The target was a DUF6036 domain-containing protein from Acidobacteriota.

Target sequence: MENPFTVLSLVASVLEQQRITYVLVGSLASSMHGMYRSTADIDILADVQSEQVIPLLTALQENFYVDEHAVREAINRRQSFNAIHLNSVFKVDIFIPKSDEFSRKQIERRELRRLAPDVEQMIYVATAEDTILAKLRWYHSGGRVSNTQWTDVVGIIGASSAKLDLDYLREWAETLGLTDLLDQAFEEAKDEDRGSSGI

Starting minibinder: SKRQALAEFLVEVLKRTKNKAMQRELEALLNEIADDPNMSDEELREILRQVREIMEKHGADEEDWKMLEEVEAAFA

All structures and binding outcomes described here were computed, and none was checked by experiment.

## Mutant 1: Q4R

Binder Gln4, in helix 1, hydrogen-bonded to the backbone of target Asn87. The model suggested that Q4R did not affect recognition of the target. Arginine kept the bond and leaned against Asn87, while binder Arg3 gained a hydrogen bond to the target's Val89 backbone. Either side chain could apparently serve as the donor. The starting design remained the baseline, the best design so far and the parent of the next mutant.

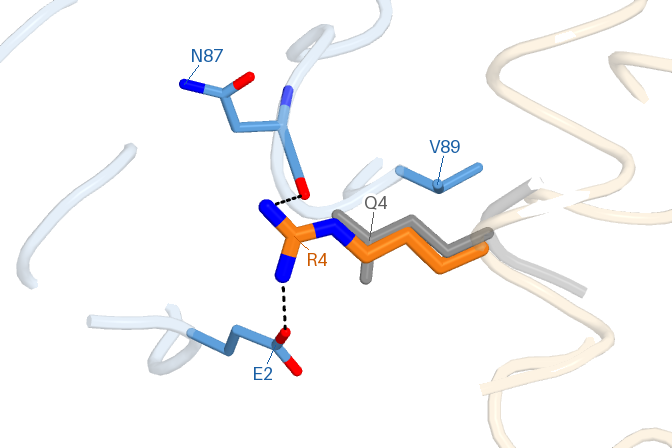
Q4R, with the old side chain in gray, the new one in orange, and target Glu2, Asn87 and Val89 in blue. Each close-up shows one of several predicted models, with close polar atoms joined by dashes; the description keeps to bonds found in a majority of the models.

## Mutant 2: L14V

Leu14, further along binder helix 1, rested against target Tyr65. Predicted binding under L14V was preserved. Valine still reached the ring, binder Lys15 joined it there, and the bond from binder Arg3 to target Val89 appeared again. A smaller aliphatic side chain seemed sufficient, but the substitution was not kept.

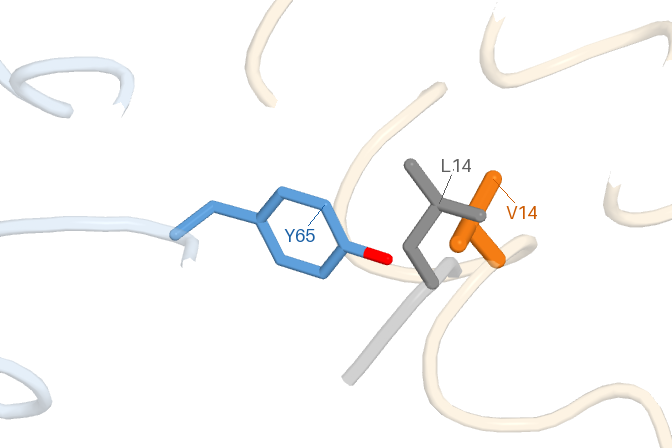
L14V beside target Tyr65.

## Mutant 3: E27H

Glu27, in binder helix 2, lay against target Tyr65 and hydrogen-bonded to it, close to the like charge of target Asp67. E27H left the binder's modelled hold on the target as it was. Histidine contacted both residues but lost the hydrogen bond, which may have offset any relief from repulsion. The baseline stood.

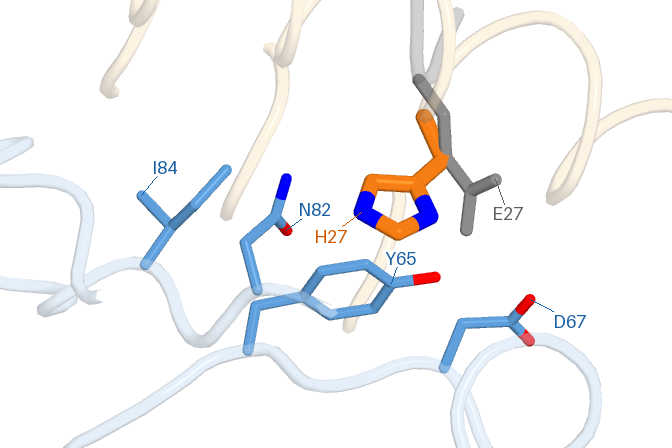
E27H with target Tyr65, Asp67, Asn82 and Ile84.

## Mutant 4: N31D

Binder Asn31, in helix 2, hydrogen-bonded to Asn82 on a target strand. The prediction for N31D was a probable impairment, and it was dropped. The mutant could not be placed reliably on the target, so its contacts were unknown. Aspartate may have held a charge at an awkward distance while giving up the amide's donor group.

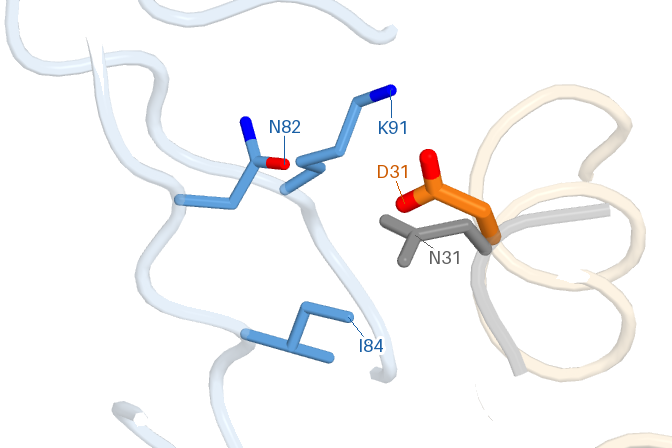
N31D with target Asn82, Ile84 and Lys91.

## Mutant 5: R3L, A7L and N31H

In binder helix 1, Arg3 only grazed target Ser88 and Val89, and Ala7 sat against Val89. In helix 2, Asn31 bonded to target Asn82. With R3L, A7L and N31H, the binder was predicted to bind far less readily, and the set was discarded. No dependable arrangement of the complex emerged. Leucine at position 7 might have crowded target Val89, but the loss could not be assigned to any one substitution.

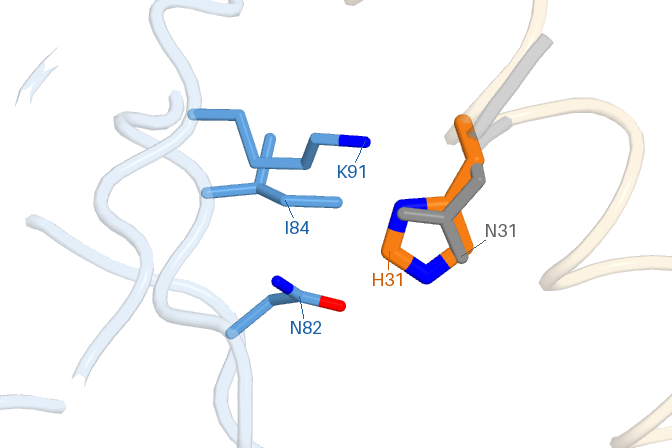
N31H with target Asn82, Ile84 and Lys91.

## Mutant 6: E12K, L14I and I33V

In binder helix 1, Glu12 had no lasting target contact and Leu14 met target Tyr65, while Ile33 in helix 2 brushed target Val89. In terms of predicted binding, E12K, L14I and I33V together left the binder on par with the baseline. Each new residue behaved like the old one, and binder Gln4 also settled against target Asn87. The changes were probably too conservative or peripheral to matter, and none was retained.

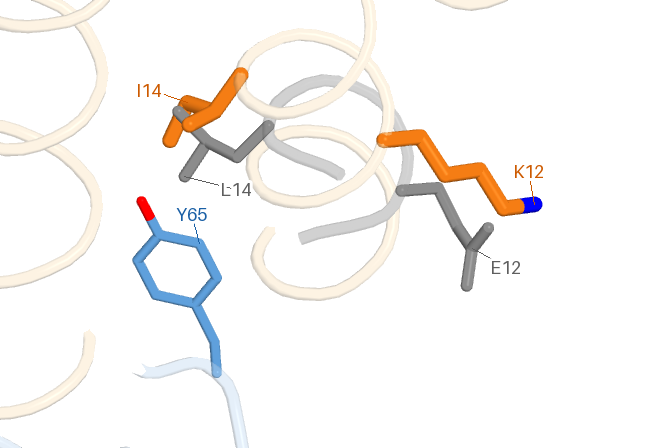
L14I and E12K, shown with target Tyr65.

## Mutant 7: A34V

Ala34, in binder helix 2, nestled against target Ile84 and Lys91. The model suggested that A34V hindered recognition of the target, so alanine stayed. There was no trustworthy structure to inspect, but a branched side chain may have been too bulky where the helix approached the target's strands.

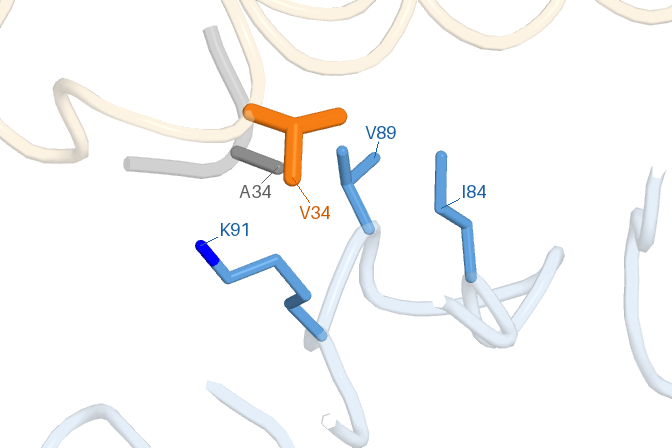
A34V with target Ile84, Val89 and Lys91.

## Mutant 8: Q23L

Binder Gln23, in helix 2, hydrogen-bonded to Asp67 in a target loop. Computed binding was preserved under Q23L. Leucine found no stable partner, while binder Arg3 bonded to the target's Val89 backbone. The glutamine's bond presumably contributed little, or its loss was compensated. The baseline was unchanged.

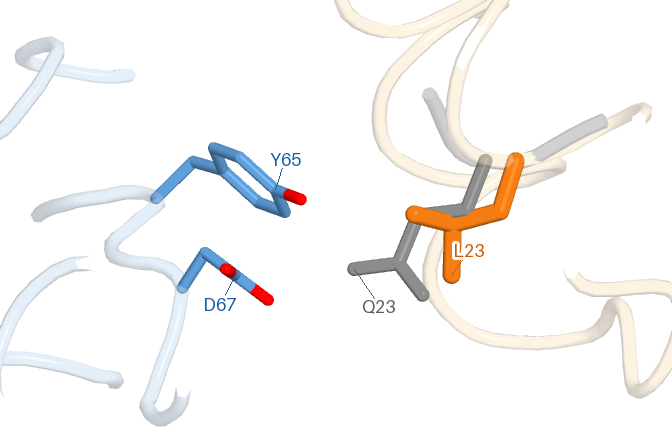
Q23L with target Tyr65 and Asp67.

## Mutant 9: N31E

N31E replaced binder Asn31, the hydrogen-bond partner of target Asn82, with a longer, acidic residue. The predicted hold on the target stayed as it was, and the substitution was not adopted. Glutamate maintained the bond to Asn82. Negative charge alone therefore seemed unlikely to explain the N31D result, and reach or flexibility may have made the difference.

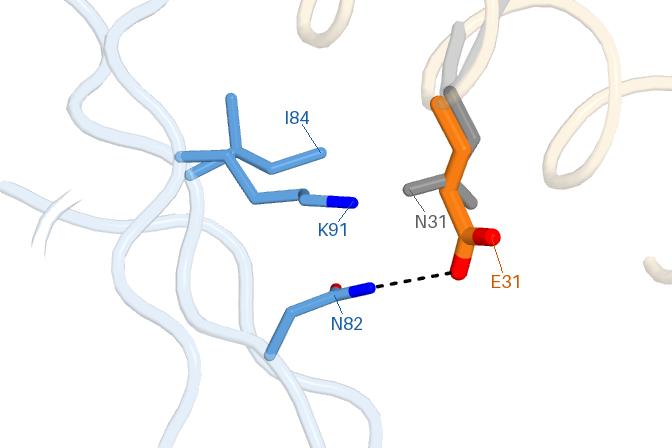
N31E with target Asn82, Ile84 and Lys91.

## Mutant 10: V11I

Val11, in binder helix 1, touched the target loop residues Tyr65 and Leu86. V11I was modelled as a probable improvement and became the baseline. Isoleucine kept both contacts, and its extra carbon plausibly filled the hydrophobic space more fully. Binder Arg3 and Gln4 also gained hydrogen bonds to the backbone of target Val89 and Leu86, respectively, although the Arg3 bond had appeared before without benefit.

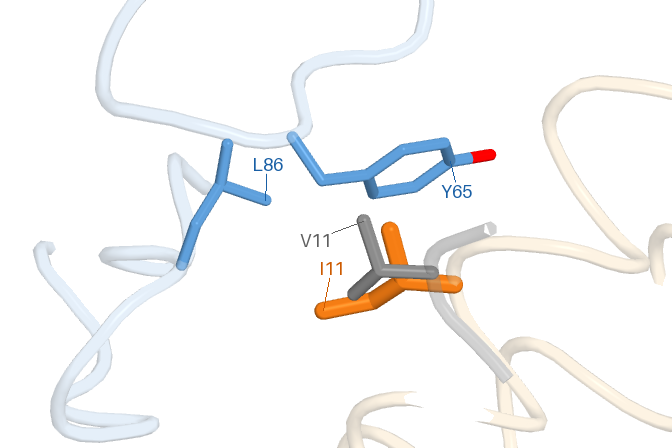
V11I with target Tyr65 and Leu86.

## Mutant 11: R3H

Binder Arg3 now lay against target Val89 and bonded to its backbone. Carrying R3H, the binder was expected to bind less readily, so arginine was retained. Histidine still touched Val89 but made no hydrogen bond, and binder Gln4 lost its bond to target Leu86. The shorter side chain may have anchored the start of helix 1 less well.

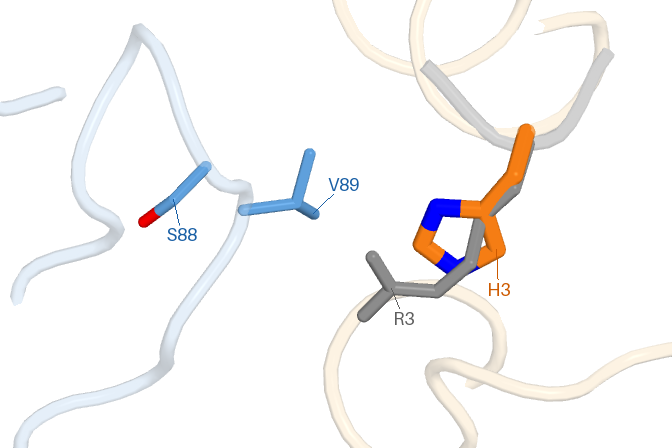
R3H with target Ser88 and Val89.

## Mutant 12: Q4M

Binder Gln4 hydrogen-bonded to the backbone of target Leu86 and Asn87. In modelled binding, Q4M put the mutant on par with the baseline, and it was not carried forward. Methionine lay against target Ser88 and Val89, and binder Asp35 against target Lys91. Meanwhile, binder Arg3 lost its bond to Val89, and binder Ile11 its contact with target Tyr65. The new packing apparently made up for these losses.

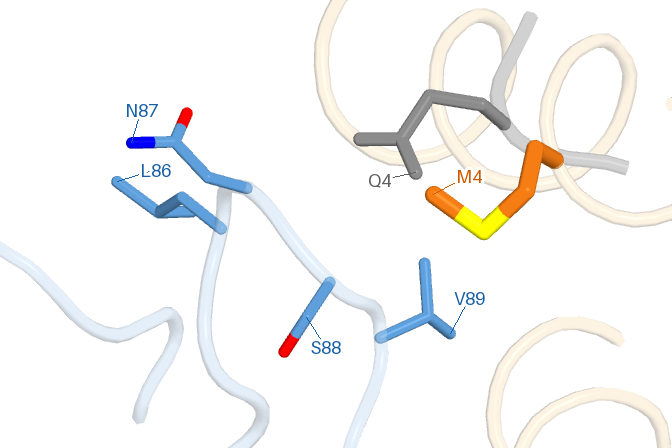
Q4M with target Leu86, Asn87, Ser88 and Val89.

## Mutant 13: R3V

R3V put a short, branched residue in place of binder Arg3, which contacted target Val89 and bonded to its backbone. The model suggested that this severely hindered recognition, and it was rejected. No reliable binding geometry was found. Like histidine, valine lacks arginine's reach, and its inability to form side-chain hydrogen bonds or its poor helix propensity may have deepened the loss.

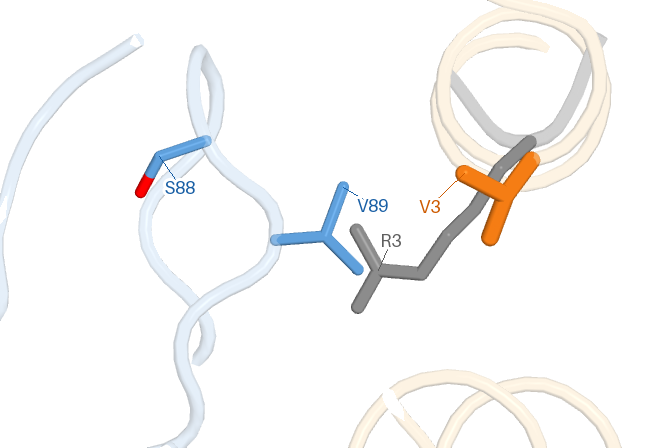
R3V with target Ser88 and Val89.

## Mutant 14: E27Y

Binder Glu27 still touched and bonded to target Tyr65, near the negative charge of target Asp67. Predicted binding under E27Y was improved, and it joined V11I in the baseline. Tyrosine packed against both residues, and binder Lys15 came into contact with Tyr65. Since histidine had also removed the charge, without a gain in the earlier background, the larger aromatic surface probably contributed.

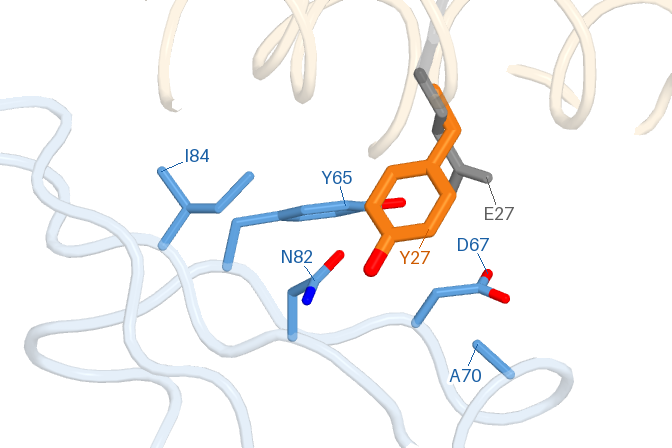
E27Y with target Tyr65, Asp67, Ala70, Asn82 and Ile84.

## Mutant 15: Q23K, N31L and K66R

Binder Gln23 and Asn31 hydrogen-bonded to target Asp67 and Asn82, respectively, while Lys66 in binder helix 4 had no consistent target contact. Together, Q23K, N31L and K66R left the predicted hold tighter, and all entered the baseline. Lys23 formed a salt bridge with Asp67, Leu31 rested on Asn82, and Arg66 stayed unengaged. Binder Tyr27 no longer touched Asp67. The charge pair and the leucine packing were both plausible causes, but neither was tested alone.

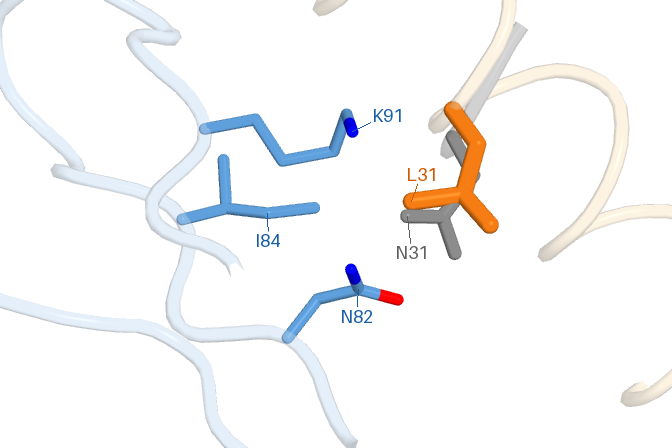
N31L with target Asn82, Ile84 and Lys91.

## Mutant 16: K15M

Lys15, in binder helix 1, lay against target Tyr65. K15M was computed to be a probable impairment, and a large one, so lysine stayed. Methionine touched the same ring, and the contacts did not explain the loss.

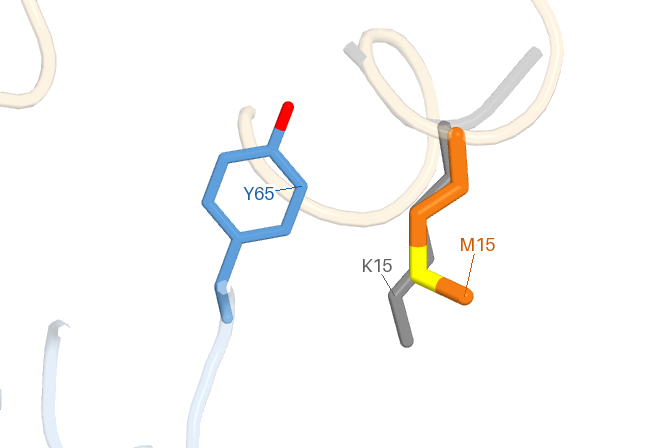
K15M beside target Tyr65.

## The final design and what the predictions favored

The best design was mutant 15, which carried V11I, Q23K, E27Y, N31L and K66R. Its interface was modelled with confidence, and its predicted binding was far better than that of the starting design.

Final sequence: SKRQALAEFLIEVLKRTKNKAMKRELYALLLEIADDPNMSDEELREILRQVREIMEKHGADEEDWRMLEEVEAAFA

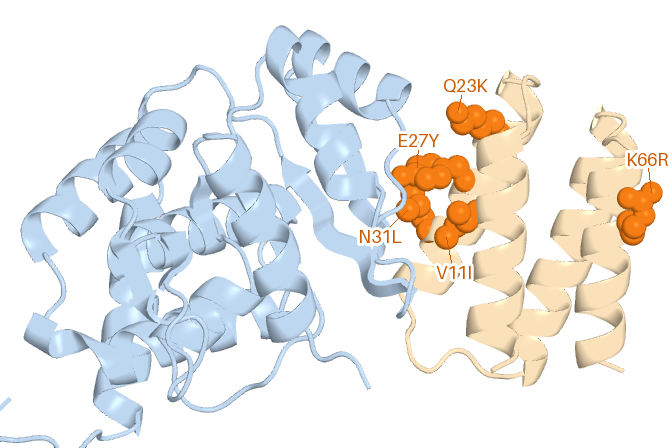
The final complex, with the target in pale blue, the binder in pale orange, and side chains that differ from the start as orange spheres.

The predictions favored a binder that surrounded target Tyr65 with Ile11, Leu14, Lys15, Tyr27 and Leu30. Isoleucine was preferred to valine at position 11, and tyrosine to glutamate at 27, whereas 14 accepted leucine, isoleucine or valine. The nonpolar surface continued onto target Leu86, Ile84 and Val89 through binder Ile11, Leu30 and Ala7, respectively.

Around this patch, the models favored a long hydrogen-bond donor at binder position 3, where arginine reached the backbone of target Ser88 and Val89. The final design also paired opposite charges, binder Lys23 with target Asp67 and binder Asp35 with target Lys91, though neither pair's contribution was isolated. Binder position 4 tolerated glutamine, arginine or methionine. Position 31 accepted asparagine, glutamate or, alongside other substitutions, leucine, and position 34 did better with a small alanine facing target Lys91.

The predictions argued against histidine or valine at binder position 3, methionine at 15, aspartate at 31, valine at 34, and the combination of R3L, A7L and N31H.